# Antibody Fv mutations against a DUF2750 domain-containing protein from Paracoccaceae

Target sequence: MANDIDPAAMAEVLSLDPEDRYWYAVARIAAAGRMWVISGEEGVLMPLSPEGFEYLPVWPHRALAQAMADLNHSGAMAAEMTLDEFRAGWLHDLADAGLRIGICPGADGAFWDCGAEEFDTTLEEERSQV

Starting Fv, numbered sequentially along each chain: VH: EVQLVQSGAEVKKPGASVKVSCKASGYTFTESTISWVRQAPGQRLEWMGYIELFWNIIKYNEKFTGRVTITRDTSASTAYMELSSLRSEDTAVYYCARRSSYYRPGSSQALDYWGQGTLVTVSS VL: DIQMTQSPSSLSASVGDRVTITCRASQDIEKYLNWYQQKPGKAPKLLLYYTSKLESGVPSRFSGSGSGTDYTLTISSLQPEDFATYFCQQDFTLPWTFGGGTKVEIK

Predicted complex (target, then binder):
């Protein structure tokens, strides 16, 4: 599968601090034109951060998203979201509701975050630099 | 549909502890955050803490630090709040309330379902 | 902690009246402001979230507005079932805090 990773590479990404995971993920998402979220019966995962704000966690690889979903045994599944789908169906609603994006959270739930419009801009800037 | 059913009213003496349960049904329990909020007679609502069930992150209002413990039993779809070292000013109705951890466009982003409340009376 | 101040603390109104309730935060809360209705002996019910977004099943006579520190709940034409206490709540930062409430009574 495009942008999937093997277990050793996944462990290496998970060992990065949140800032390094942020840039790793932005680069991969921009290059592939897609990201991975966790999907359940009520929609996509949008938990509260330790600071008390809601966020959409996103991952650059299916295996990473699925490993995070498996941590709580909820039966939730990694789901692909292309950047076209994000822009057409999600970006405006997230921005209108003040909801943030959490970039590649690790097993402890730590991550760097940004606003939905800032995320879109960052991905476009990253794509144009390649 | 979504329901949060709480344990019954309790009468306690000062210095005791109380443990209130909140059983969830009608949705996937781990796809939520459960908050505990109390209301003393004639007073405003006061947020005590929450458990975010996807990451298993617990946060407390520092006002209650050392006295409140929030726990869960996932197999029973039940959250618990225990308040220790009770004082007369802890007399209140205690609510659990959920916030969905899952989003689709148009869904609410606040405490959308509440338990019926549990009256805890602390008297000598 | 962010202090939430509601005014008025109570008001008397008739069916059909336009009712306005205000909520002031002690600092900018960036529109992270919710409104709840509470009737005697009942749990709060969510009305609006993120300042102006209407919860499913809530009548359109309820509306919200504001930014920064100043927020408003409006009931455009008061109905008999709207006599209740209304609370604002910020969820911008922990600890989440509530206003003191506004009791809307029958005149």

All structures and binding changes described here were predicted by computation, not observed in experiments.

## Step 1: Heavy-chain Y103I

When assessed for binding, the Y103I variant was predicted to bind less strongly than the reference, here the starting design. In CDR-H3, Y103 had made a backbone hydrogen bond with target V44 and rested against target M46, W90, L94 and L99. Isoleucine kept that bond but reached only M46 in the hydrophobic patch. The shorter, branched side chain probably could not replace the ring's broad surface, and it was dropped.

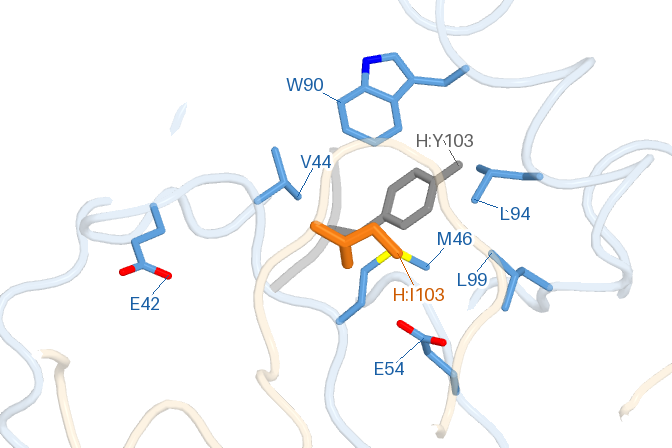
Heavy-chain Y103I near target V44, M46, W90, L94 and L99, with the old side chain gray, the new one orange and target residues blue. These views use one predicted model apiece and draw its polar contacts as dashes; the text goes by what most predictions agree on, which may be fewer bonds.

## Step 2: Heavy-chain E31D

The binder bearing E31D was predicted to engage the target more tightly than the reference did, and it became the new reference. In CDR-H1, E31 had grazed target G40, E41 and E42, whereas aspartate made no lasting contact. Shortening the side chain may have withdrawn its negative charge from the two target glutamates. Heavy-chain W55 also shifted toward target L45, losing its hydrogen bond to target Y55.

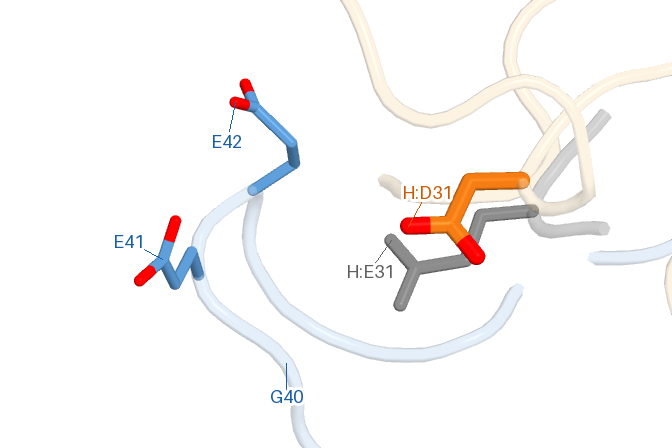
Heavy-chain E31D beside target G40, E41 and E42.

## Step 3: Heavy-chain Y102L + P105L

Carrying Y102L + P105L in CDR-H3, the binder was impaired in predicted binding, and the reference stood. Y102 had lain across target G40, E42, G43, V44 and L45, but leucine missed the last two. L105 met target W90 and D93 just as proline had. Lost coverage at position 102 was a plausible cause, although the mutations were not separated.

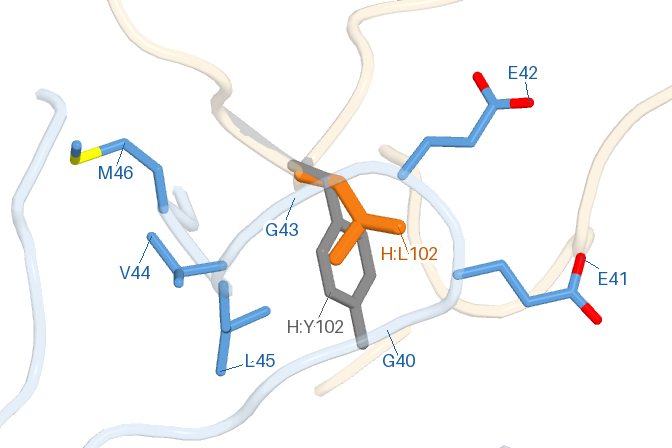
Heavy-chain Y102L with target G40, E42, G43, V44 and L45.

## Step 4: Heavy-chain F54L + P105G

The F54L + P105G variant was computed to bind about as strongly as the reference, which was retained. In CDR-H2, leucine exchanged the contacts of F54 with target L45 and A76 for target I38 and P47, keeping the backbone hydrogen bond to target N72. Glycine gave up proline's contacts with target W90 and D93. Either those contacts mattered little or gains elsewhere offset them.

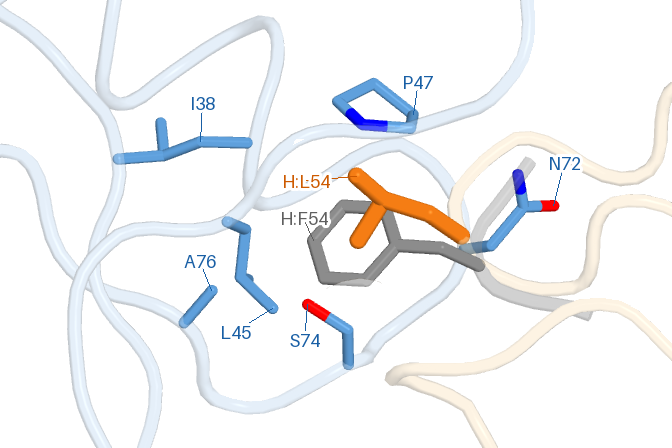
Heavy-chain F54L among target I38, L45, P47, N72 and A76.

## Step 5: Heavy-chain Y50I + R99D + P105T

With Y50I + R99D + P105T, modelled engagement was looser than that of the reference, so none was kept. Isoleucine in CDR-H2 lost tyrosine's hydrogen bond to the target S49 backbone and only brushed target L48. R99 in CDR-H3 had touched L48 and formed a salt bridge with target E54, and aspartate did neither. T105 scarcely reached target D93. Reversing the charge near E54 probably hurt, but it was only one of the changes.

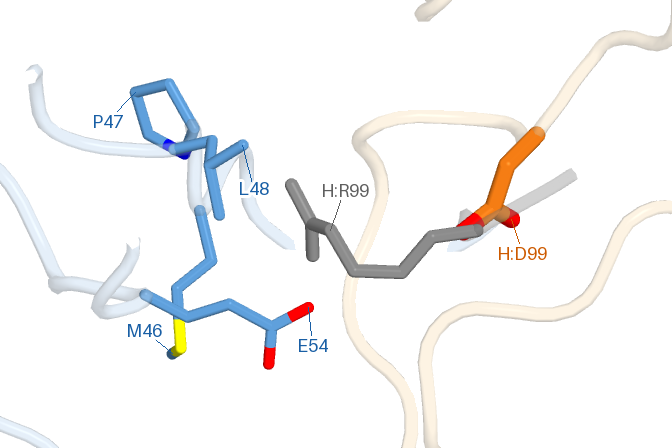
Heavy-chain R99D near target L48 and E54.

## Step 6: Heavy-chain Y50I + S101D + light-chain W96S

Carrying Y50I + S101D + W96S, the binder was essentially unchanged in predicted binding, and the reference stayed. I50 again lost the bond to target S49, and serine in CDR-L3 gave up tryptophan's contacts with target L48 and G52. D101 preserved serine's backbone hydrogen bond with target M46 and added contact with target P47. Heavy-chain W55 regained its bond to target Y55, but the contacts did not clearly explain why losing both aromatic side chains cost so little.

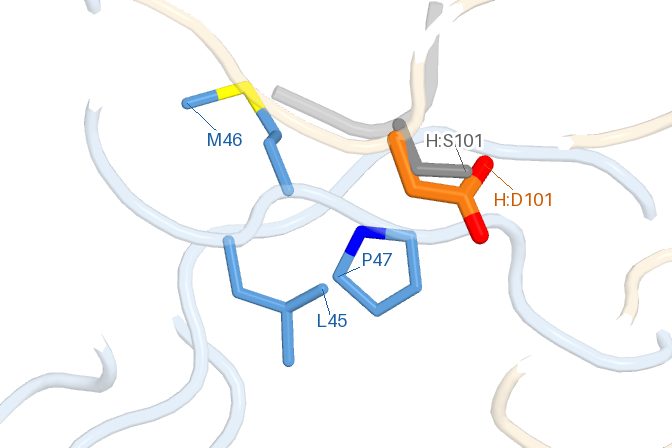
Heavy-chain S101D alongside target L45, M46 and P47.

## Step 7: Heavy-chain E52D + Y102E + R104S

The E52D + Y102E + R104S variant was predicted to bind far less strongly than the reference and was discarded. No reliable bound arrangement emerged, so its contacts were unknown. Previously, E52 in CDR-H2 had skimmed target P47 and L48, Y102 had covered the stretch around target G43, and R104 had touched target E42 and hydrogen-bonded to the target E41 backbone. Adding a negative charge and removing a positive one beside this acidic loop may have caused repulsion, compounded by loss of the ring.

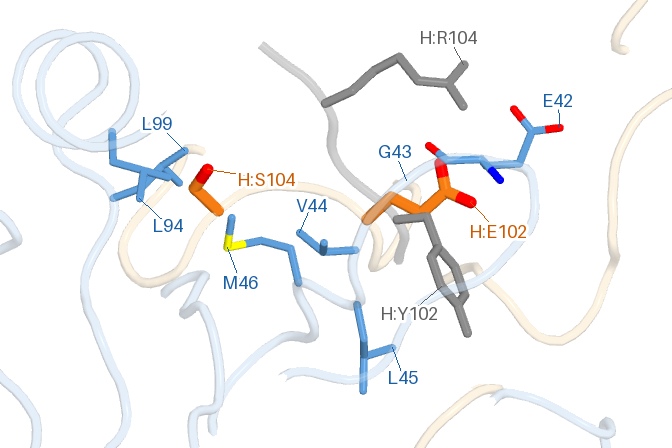
Heavy-chain Y102E + R104S laid onto the earlier design's pose, near target E42, G43, V44 and L45.

## Step 8: Heavy-chain S100D

The binder bearing S100D was expected to engage the target about as tightly as the reference, which remained in place. This CDR-H3 serine had only marginally approached target M46 and E54, and aspartate made no persistent contact. The added charge was probably tolerated because it stayed clear of the target.

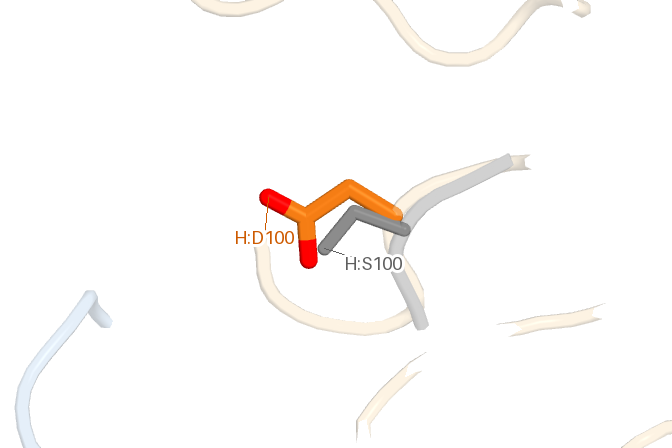
Heavy-chain S100D, with no target residue close enough to be drawn.

## Step 9: Heavy-chain Y103N + G106R + light-chain Y32L

Carrying Y103N + G106R + Y32L, the binder was impaired in computed binding and was set aside. Asparagine kept the backbone bond with target V44 but lost all of tyrosine's hydrophobic contacts. Leucine in CDR-L1 lost the hydrogen bond from Y32 to the target G98 backbone, and the binder shifted on the target. R106 formed a salt bridge with target D96 where glycine had made no steady contact, evidently too little compensation. The result agreed with step 1 in suggesting a need for the ring at position 103.

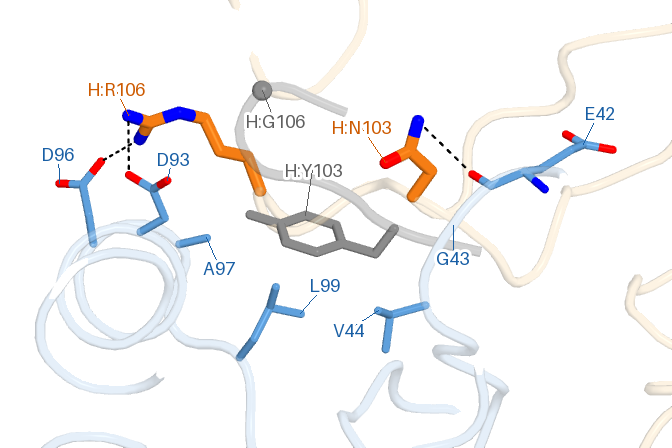
Heavy-chain Y103N + G106R near target V44, D93, D96 and L99.

## Step 10: Heavy-chain R99V

Assessed against the reference, the R99V variant bound less strongly in the prediction and was not adopted. Valine still touched target L48 but lost both the packing and the salt bridge with target E54. This single mutation suggested that arginine's reach and positive charge were useful here, consistent with step 5.

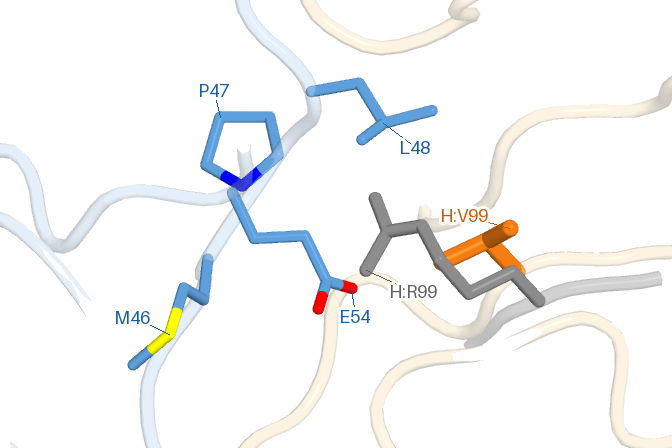
Heavy-chain R99V with target M46, P47, L48 and E54.

## Step 11: Heavy-chain F54W + R104K + Q109M

The binder bearing F54W + R104K + Q109M was predicted to engage the target more tightly than the reference and replaced it. W54 kept the contact with target L45 and the backbone bond to target N72, and spread onto target I38 and A69. In CDR-H3, M109 added target M46 to glutamine's contacts with target E54 and L99. K104 stayed positive but lost arginine's bond to target E41 and only skirted target E42, G43 and W90.

Greater hydrophobic coverage may have outweighed this loss and that of the salt bridge from heavy-chain R99, though no single mutation could be credited.

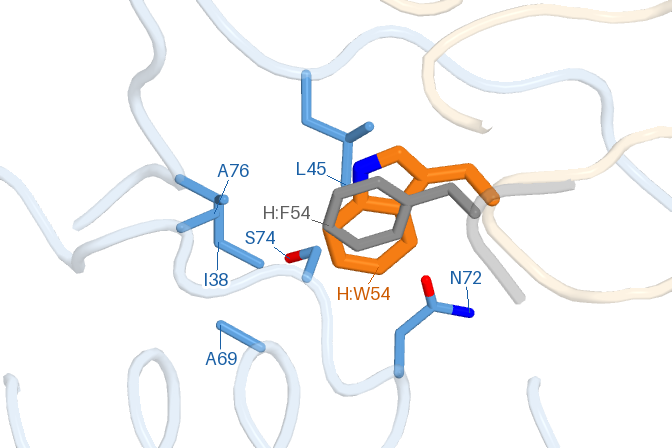
Heavy-chain F54W among target I38, L45, A69 and N72.

## Step 12: Heavy-chain T33M + light-chain W96L

Carrying T33M + W96L, the binder was impaired in predicted binding relative to the new reference, and both were dropped. Methionine in CDR-H1 touched target L48 as threonine had, while leucine lost tryptophan's contact with it. Heavy-chain Y50, E52 and W54 lost hydrogen bonds to target S49, L48 and N72, respectively. Since light-chain W96S had been tolerated in step 6, crowding by methionine was a possible cause, though it was not isolated.

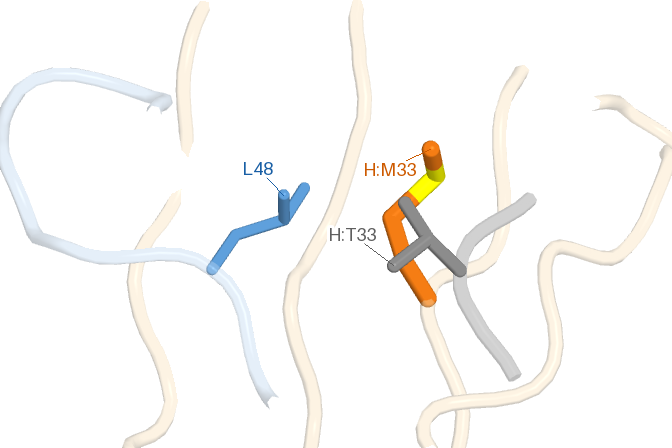
Heavy-chain T33M beside target L48.

## Step 13: Heavy-chain W55F + Y102W

The W55F + Y102W variant was computed to bind more strongly than the reference and was carried forward. In CDR-H2, phenylalanine gave up the hydrogen bond to target Y55, kept contact with target P47 and gained target L71 and G109. W102 added target S39 and G43 to tyrosine's footprint, plausibly because a broad, flat ring suited this glycine-rich surface. Heavy-chain T30 and D31 formed hydrogen bonds with target N72 as W54 lost its own. The predicted gain belonged to the pair.

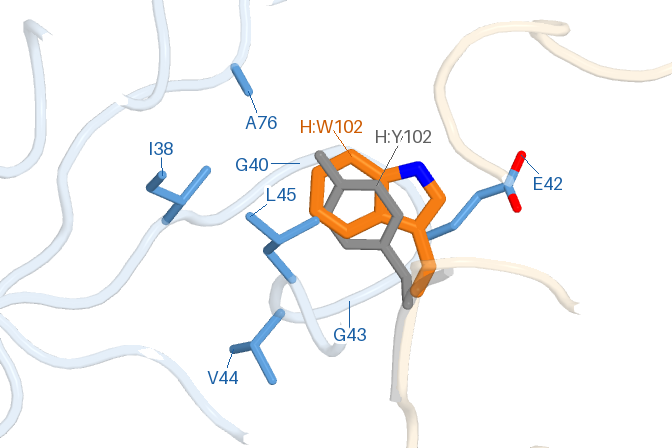
Heavy-chain Y102W with target G40, E42, G43, V44 and L45.

## Step 14: Heavy-chain T33S + S101L + A110R

With T33S + S101L + A110R, modelled engagement was about as tight as that of the reference, which was kept. S33 drew back from target L48. L101 retained the backbone bond with target M46 and added contact with target L45. In CDR-H3, R110 formed a salt bridge with target E54, which alanine had not reached. These gains may have been balanced by losses, including the bond from heavy-chain D31 to target N72.

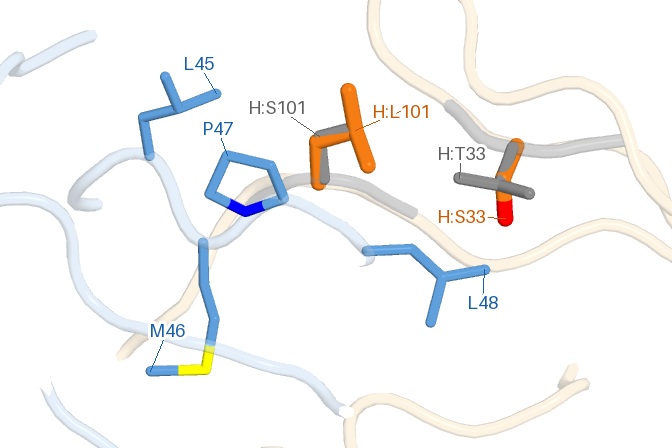
Heavy-chain S101L + T33S near target L45, M46, P47 and L48.

## Step 15: Heavy-chain T33S

Carrying T33S alone, the binder was essentially unchanged in predicted binding, and the reference held. Serine this time maintained threonine's contact with target L48, although heavy-chain T30 lost its backbone bond to target N72. Threonine's methyl group appeared to contribute little.

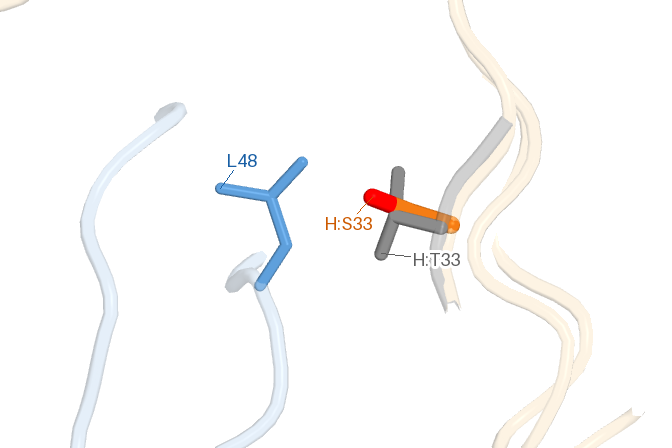
Heavy-chain T33S next to target L48.

## The final design

The best design came from step 13 and carried heavy-chain E31D + F54W + W55F + Y102W + R104K + Q109M, with the light chain unchanged. It was predicted to bind far more strongly than the starting Fv, through a confidently modelled interface.

Final sequence: VH: EVQLVQSGAEVKKPGASVKVSCKASGYTFTDSTISWVRQAPGQRLEWMGYIELWFNIIKYNEKFTGRVTITRDTSASTAYMELSSLRSEDTAVYYCARRSSWYKPGSSMALDYWGQGTLVTVSS VL: DIQMTQSPSSLSASVGDRVTITCRASQDIEKYLNWYQQKPGKAPKLLLYYTSKLESGVPSRFSGSGSGTDYTLTISSLQPEDFATYFCQQDFTLPWTFGGGTKVEIK

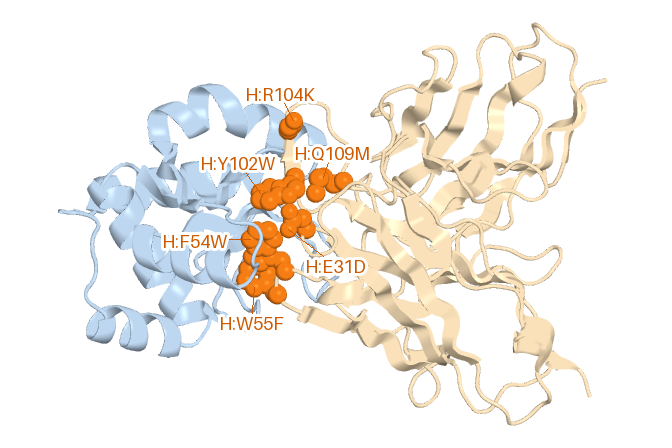
The whole final complex, with the target pale blue, the binder pale orange and side chains that differ from the start as orange spheres.

## What the target wants from a binder

The predictions favored a CDR-H3 held by backbone hydrogen bonds from heavy-chain 101 and 103 to target M46 and V44, with aromatic side chains covering the surrounding surface. Heavy-chain Y103 suited the patch at target M46, W90, L94 and L99, and W102 suited target S39 to L45. Heavy-chain W54, F55 and M109 extended the hydrophobic coverage, although these and W102 were favored only in combinations.

Near target acids, the predictions favored arginine at heavy-chain 99, whose salt bridge to target E54 was present again in the final model, and the shorter aspartate at heavy-chain 31. Both improved designs with lysine at heavy-chain 104 kept a positive charge beside target E42. Heavy-chain 100, 101 and 105 appeared more permissive, and a small residue sufficed at 33.

The changes to avoid, by these predictions, were smaller non-aromatic residues at heavy-chain 102 or 103, loss of arginine at 99, and added negative charge facing target E41, E42 or E54. New salt bridges did not ensure a predicted gain when other contacts were lost.